The target is a hydroxymyristoyl-ACP dehydratase from Bacteroidota.

Target sequence: MGIFEKALISGDELLEYIPQRCPFVMVDSYYGKRELSSFTGLTVRDGNVLTDGNLFSESGLIEHMAQSAAVSAGVDFIARGSSVPKGFIGAVSKMKIRMLPEVGKKLNTTITEIQKFQGISLVSAKVECEDQIVAECELKIFLQENE

Starting minibinder: EREREYDVDEVIVYYRYFFSNGYYVYILVFILIFSDSKNRDRFLVKFYFIYYNPANGEYKVERKRFDVNEDEKEEVVEELLELVERLPRLLVFE

Predicted complex (target, then binder):
Amino acid sequence: MGIFEKALISGDELLEYIPQRCPFVMVDSYYGKRELSSFTGLTVRDGNVLTDGNLFSESGLIEHMAQSAAVSAGVDFIARGSSVPKGFIGAVSKMKIRMLPEVGKKLNTTITEIQKFQGISLVSAKVECEDQIVAECELKIFLQENE
Amino acid sequence: EREREYDVDEVIVYYRYFFSNGYYVYILVFILIFSDSKNRDRFLVKFYFIYYNPANGEYKVERKRFDVNEDEKEEVVEELLELVERLPRLLVFE
Repeated sequence: MGIFEKALISGDELLEYIPQRCPFVMVDSYYGKRELSSFTGLTVRDGNVLTDGNLFSESGLIEHMAQSAAVSAGVDFIARGSSVPKGFIGAVSKMKIRMLPEVGKKLNTTITEIQKFQGISLVSAKVECEDQIVAECELKIFLQENE
Repeated sequence: EREREYDVDEVIVYYRYFFSNGYYVYILVFILIFSDSKNRDRFLVKFYFIYYNPANGEYKVERKRFDVNEDEKEEVVEELLELVERLPRLLVFE
């Protein structure tokens, strides 16, 4: 059974977990969590605002990874009975981009928690397309609960 | 050419979410610095500025691209960083 075959949360349901809205939603599927890893997806649609010609841009890939991490965190907060936090502050490190995905391609993304300390979460992100790694990085994410 | 085979030297990302008029306003800034793996004296600097105000549906995605040598890269990156540090003061909309 492939992890990326059946989404647990998709489409408009994802909006409960992230603050981004059309046209800047860059994640469309959440496939669940196994241990410290969460699994997300995105099909690159024609006309996506972060494409350049027929290719999903570097900014699109970075935003996809950041929004994937936010979905993962948001799901955890709701599972605990908490509200989804506000005020994301991110840093990107160890970024590698091997290729830019074409419009129409499906991205399969793994977000893995490396460390969490006092509201700061360090995660790694790996984006695959057609079973090949297209991008990876580490993200530092600051999450604050609503007041 | 080789746009699918490049090295990312540095990624600088500024995420700004702020509450205005009952809505989250998005300001996202990306400064991406790429080196040519076969010509280490050439760099590509990409700058993305993303703004979205859901209160009125207004958004902007601006892109800039600089194909530069090492000295020019340092100048462009410094100018972009200075701009980014001023963004909150420049982007408060009435």

All structures and changes in binding described here are computed predictions, not laboratory measurements.

Is predicted binding lower or higher after the binder mutations I50L and R63K?

Neither; it is essentially the same. Leu50 rests against the target's Phe24 and Leu50, as isoleucine does. Lys63 keeps the salt bridge to target Asp52 but loses a hydrogen bond to the Val49 backbone. The starting design remains the template, the best design so far, on which each candidate is built.

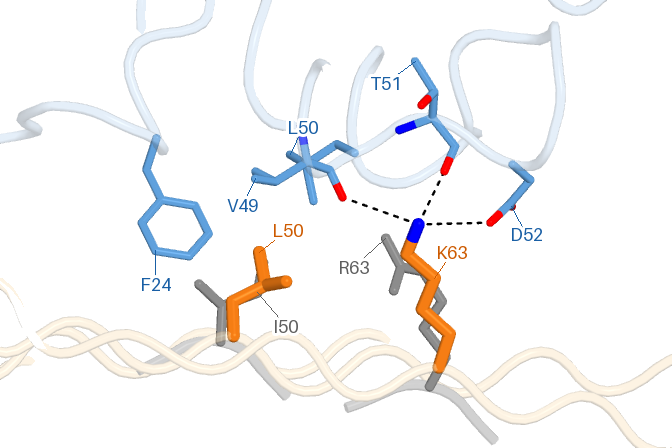
I50L and R63K near target Phe24, Leu50 and Asp52, with old side chains gray, new ones orange and target residues blue. Each close-up shows one of several predicted models, with close polar atoms joined by dashes; the discussion ignores those that don't recur across predictions.

Do Y17M and K46M impair binding?

Yes, binding is predicted to suffer. In the template, Tyr17 hydrogen-bonds to target Gln20 and Lys46 forms a salt bridge with target Glu58. Methionine cannot replace either interaction, which may explain the loss, but this candidate cannot be placed reliably on the target. It is set aside.

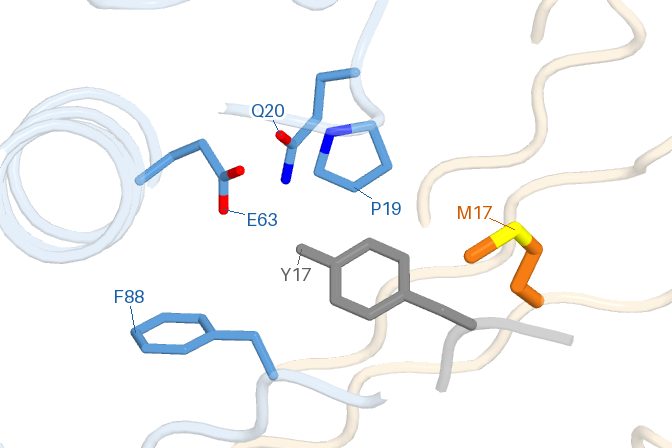
Y17M with target Gln20, Glu63 and Phe88.

If we make Y24D and Y52F, do we lose affinity?

No, predicted affinity is about the same. Binder position 24 gives up only a glancing contact with target Lys86. Phe52 lacks the hydroxyl that bonds to the target's Cys22 backbone, but its ring still lies against Cys22, Pro23 and Phe24, which may be enough. The template stands.

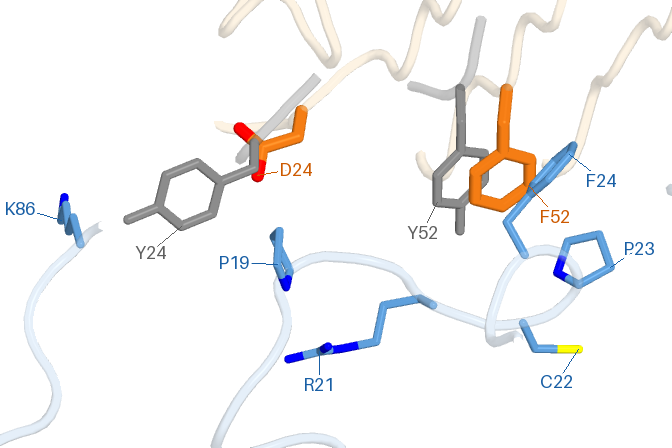
Y24D and Y52F with target Cys22, Pro23, Phe24 and Lys86.

Does Y6R with Y26R help, hurt or do neither?

It helps predicted binding, and both mutations enter the template. Arg6, in a loop, now grazes target Ile97. Arg26 stays against target Gln20 but loses tyrosine's hydrogen bonds to the backbone there. The benefit may be indirect: binder Asp7 gains a salt bridge to target Lys96, while binder Tyr15 and Phe34 reach target Phe88 and Ile97, respectively.

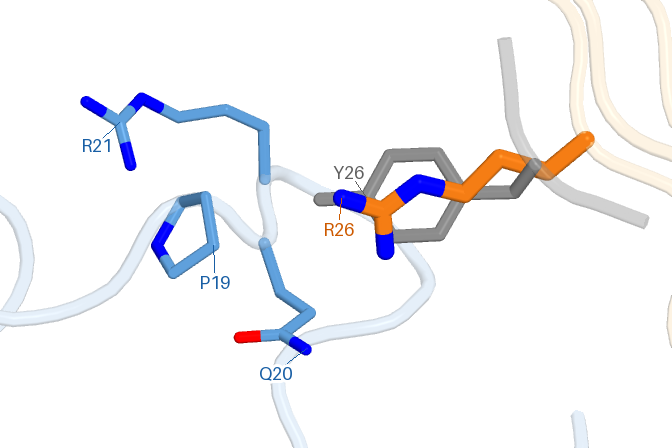
Y26R beside target Pro19, Gln20 and Arg21.

Are D7E and Y52Q favourable or unfavourable for binding?

Unfavourable, as modelled, so neither is kept. The longer Glu7 loses the salt bridge to target Lys96, suggesting that charge alone is not enough. Gln52 still touches target Phe24 and adds a hydrogen bond to the Cys22 backbone, but packing is lost at binder Tyr24, Arg26 and Phe34.

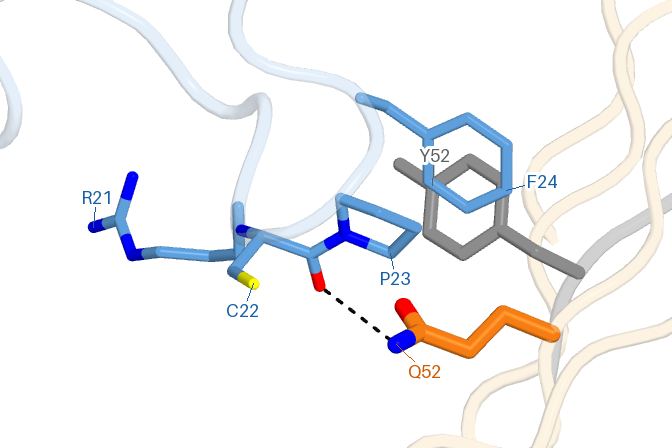
Y52Q beside target Cys22 and Phe24.

Is binding up, down or flat with R4Y and V13I?

Down, in the prediction. Where Arg4 only brushes target Arg98, Tyr4 bonds to its backbone and reaches target Glu58 and Leu100. However, the bulkier Ile13 largely loses valine's contact with target Ile89, and binder Tyr24 and Arg26 lose packing. These losses may outweigh the gains, and the template is unchanged.

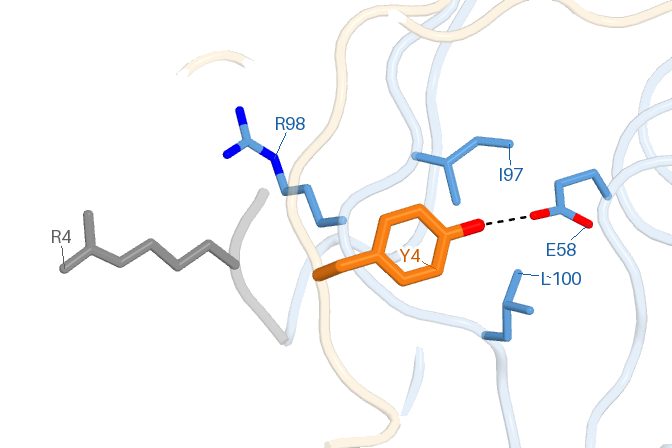
R4Y with target Glu58, Arg98 and Leu100.

Is binding lower or higher after P54A and R63K?

Predicted binding is lower, and both are dropped. Binder position 54 has no lasting target contact either way. Lys63 forms a salt bridge with target Asp52 but loses arginine's bond to the Val49 backbone, and the binder shifts. R63K was tolerated in an earlier setting, so losing proline's stiffness in the loop may contribute.

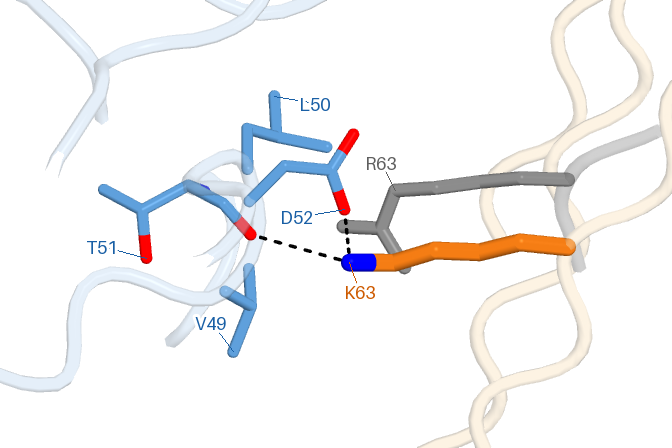
R63K beside target Val49, Thr51 and Asp52.

Do E3N, F30I and Y48R impair binding?

No, they improve predicted binding, and all three join the template. Arg48 trades tyrosine's hydrogen bond to target Glu58 for one to Ser59 and a salt bridge with Asp52, a plausible match for this acidic patch. The smaller Ile30 keeps target Ser59 but leaves Ile62, and Asn3 now skims target Arg98 and Met99. The binder also moves, and no single mutation can take the credit.

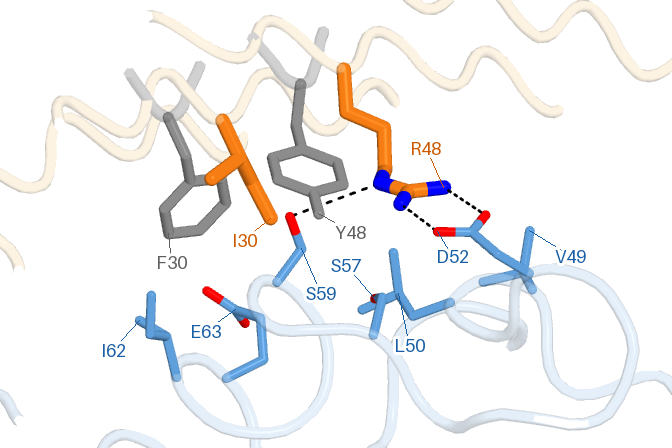
F30I and Y48R with target Asp52, Ser59 and Ile62.

If we make V13I and Y23R, does affinity fall?

No, computed affinity roughly holds, and the template stays. Binder position 13 loses only a faint contact with target Glu63, while position 23 makes no stable contact before or after. Gains and losses elsewhere appear to balance.

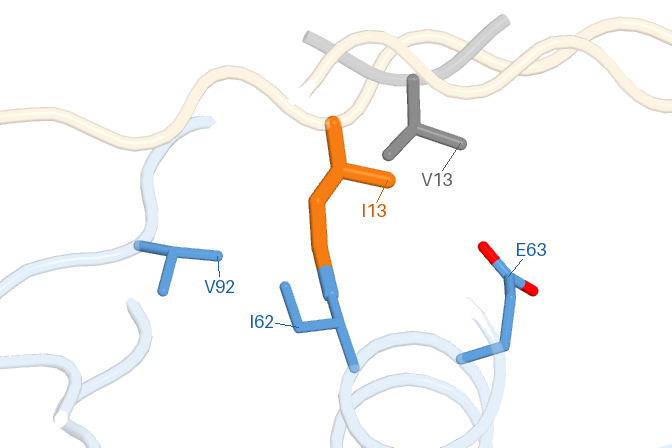
V13I with target Ile62, Glu63 and Val92.

How do V8K, R26M and R48M rate: helpful, harmful or neutral?

Very harmful to predicted binding, so all are discarded. Val8 pairs with the backbone of target Met95 and nestles against Met95 and Ile97; the charged Lys8 does neither, probably because it suits this hydrophobic patch poorly. The methionines still pack, but Met26 loses the hydrogen bond to target Cys22, and Met48 the polar links to target Asp52 and Ser59.

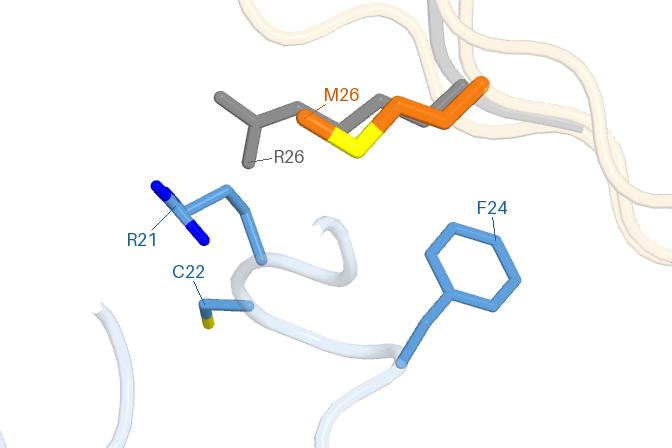
R26M beside target Arg21, Cys22 and Phe24.

Is F47Q with I50F favourable or unfavourable?

Strongly unfavourable in the prediction, and the template is retained. Phe50 keeps isoleucine's contact with target Phe24 but not Val49, and the binder shifts, losing its salt bridge to target Lys96. Binder position 47 has no settled target contact either way, so glutamine might instead disturb the binder's own fold.

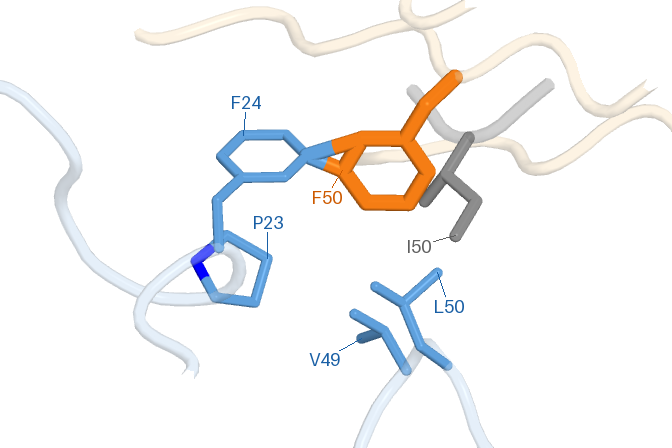
I50F with target Phe24, Val49 and Leu50.

Up, down or flat: how do Y15D and I50F affect binding?

Predicted binding is sharply up, and this candidate becomes the template. Tyr15 lies by target Gln20, Arg21 and Phe24, whereas in the repositioned binder Asp15 meets target Phe88 and Ile89 and hydrogen-bonds to the Ile89 backbone. Binder Val11, Val13 and Tyr17 gain contacts along the same stretch, although salt bridges to target Lys96 and Arg98 go. Phe50 again keeps only target Phe24. A short hydrogen-bond acceptor at 15 may let the binder's first strand settle here, though the two mutations are not separated.

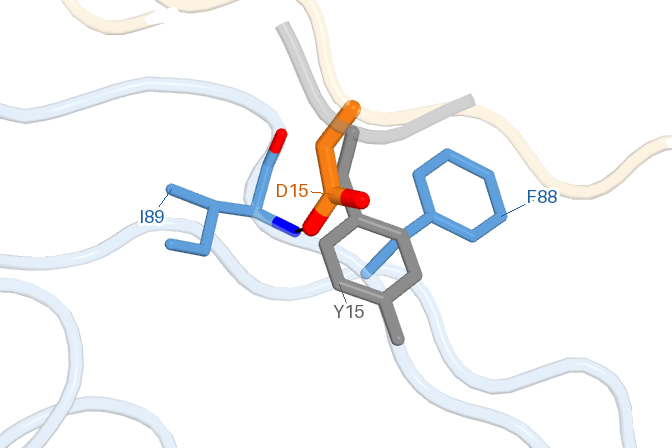
Y15D beside target Phe88 and Ile89, with the old binder laid onto the new pose.

Is binding lower or higher after E5D and D15Y?

Much lower, as computed, so neither is adopted. Asp5, like glutamate, hardly touches the target. Tyr15 leaves target Phe88 and Ile89 for Gln20, Arg21 and Phe24, and binder Arg26 loses its salt bridge to target Glu63. Position 15 therefore seems the likelier cause.

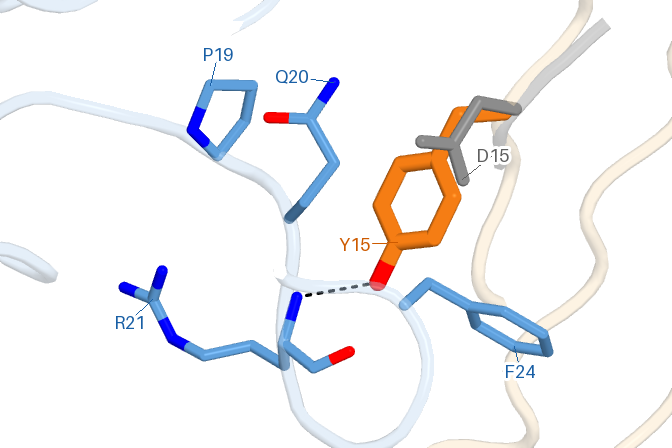
D15Y near target Gln20, Arg21 and Phe24, with the old binder overlaid on the new pose.

Do R4Y and D15Y impair binding?

Yes, modelled binding is badly impaired, and the template stands. Tyr4 adds only a light touch on target Arg98. Tyr15 stays against target Phe88 but lacks aspartate's bond to the Ile89 backbone, and binder Tyr17 and Tyr24 come away from target Lys86. Reaching Phe88 alone appears insufficient.

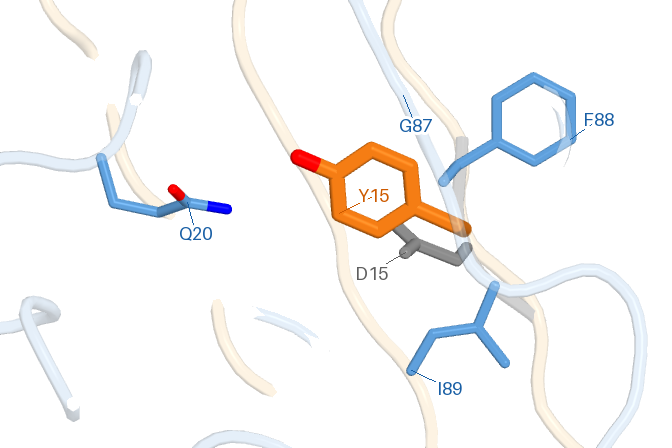
D15Y with target Gln20, Phe88 and Ile89.

If we make E5D, D15Y and S35P, do we lose affinity?

Yes, predicted affinity falls steeply, and none is kept. Asp5 gains a salt bridge to target Lys96 and backbone bonds to Ile97 and Arg98, while Pro35, like serine, has no firm target contact. Tyr15 again abandons target Ile89 for the loop around Gln20, a move the new bonds apparently cannot offset.

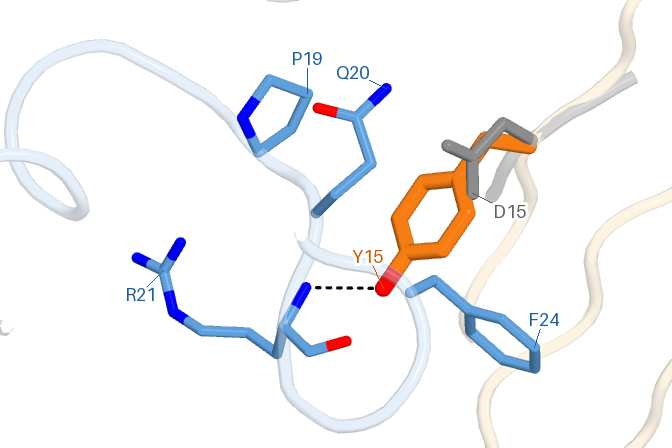
D15Y near target Pro19, Gln20 and Phe24, with the old binder superposed on the new pose.

Does D15Y with Y17E help, hurt or do neither?

It hurts predicted binding greatly and is dropped. Glu17 turns tyrosine's packing against target Lys86 into a salt bridge, but Tyr15 keeps only target Phe88 and loses Ile89. The binder stays roughly in place, so repositioning is probably not the only cost of replacing Asp15.

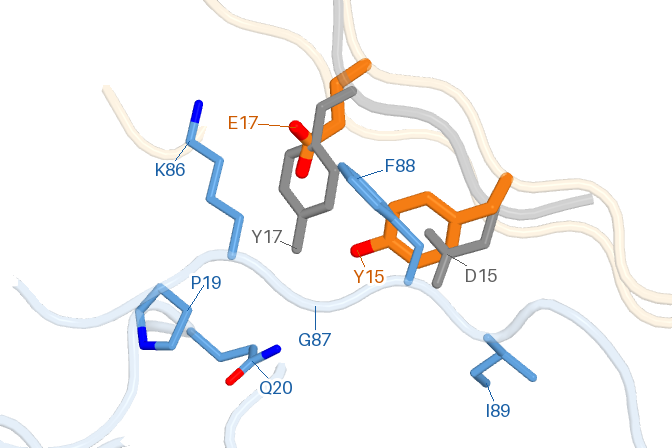
D15Y and Y17E with target Lys86, Phe88 and Ile89.

Are R4Y, D15Y and S35P favourable or unfavourable together?

Strongly unfavourable, by prediction, so the template is unchanged. Tyr4 gains packing along target Ile97 to Leu100, and Pro35 adds no contact. Tyr15 moves to the target's Gln20 loop, while binder Val11, Val13 and Tyr17 lose their contacts with target Met95, Ile89 and Lys86. D15Y is never tested alone, but every candidate carrying it fares far worse, which points to Asp15 as important.

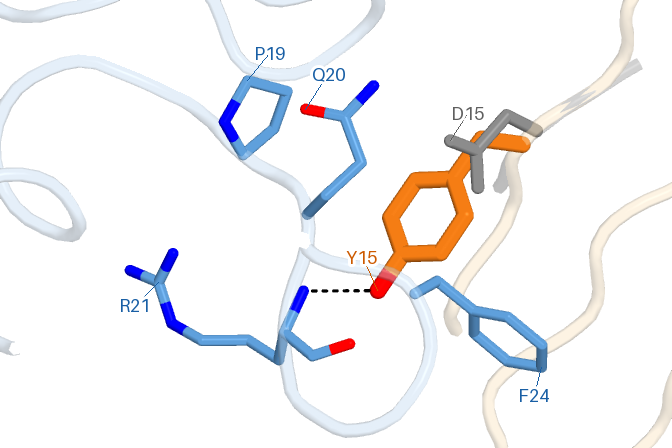
D15Y beside target Gln20, Arg21 and Phe24, with the old binder laid onto the new pose.

Which design comes out best overall?

The one carrying E3N, Y6R, Y15D, Y26R, F30I, Y48R and I50F. It is predicted to bind far better than the starting design, with a confidently modelled interface.

Final sequence: ERNRERDVDEVIVYDRYFFSNGYYVRILVIILIFSDSKNRDRFLVKFRFFYYNPANGEYKVERKRFDVNEDEKEEVVEELLELVERLPRLLVFE

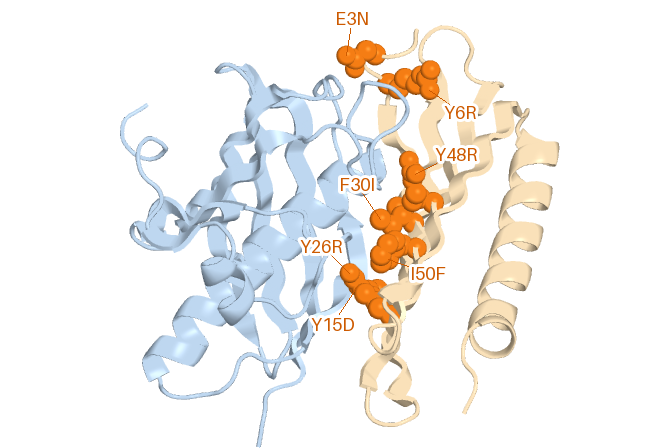
The final complex, with the target pale blue, the binder pale orange and side chains that differ from the start as orange spheres.

What does this target want from a binder?

The predictions favour a first strand with small hydrophobic side chains, Val8, Val11 and Val13, along the target's Ile97, Met95, Val92 and Ile89. Above all, they favour aspartate at binder position 15, bonded to the target's Ile89 backbone.

They also favour positive side chains facing the target's acidic residues: binder Arg26 at Glu63, Lys46 at Glu58, and Arg48 and Arg63 at Asp52. Hydrophobic and aromatic residues complete the modelled interface, with binder Ile30 on target Ile62, Leu28 and Phe50 on target Phe24, and Tyr52 on target Pro23.

They disfavour combinations that restore tyrosine at binder position 15, put lysine at 8, swap the basic residues at 26, 46 or 48 for methionine, or replace the rings at 47 or 52 with glutamine. Extra contacts from the binder's N-terminal loop do not rescue predicted binding once Asp15 is gone. Because the mutations come in groups, each preference at a single position remains an inference.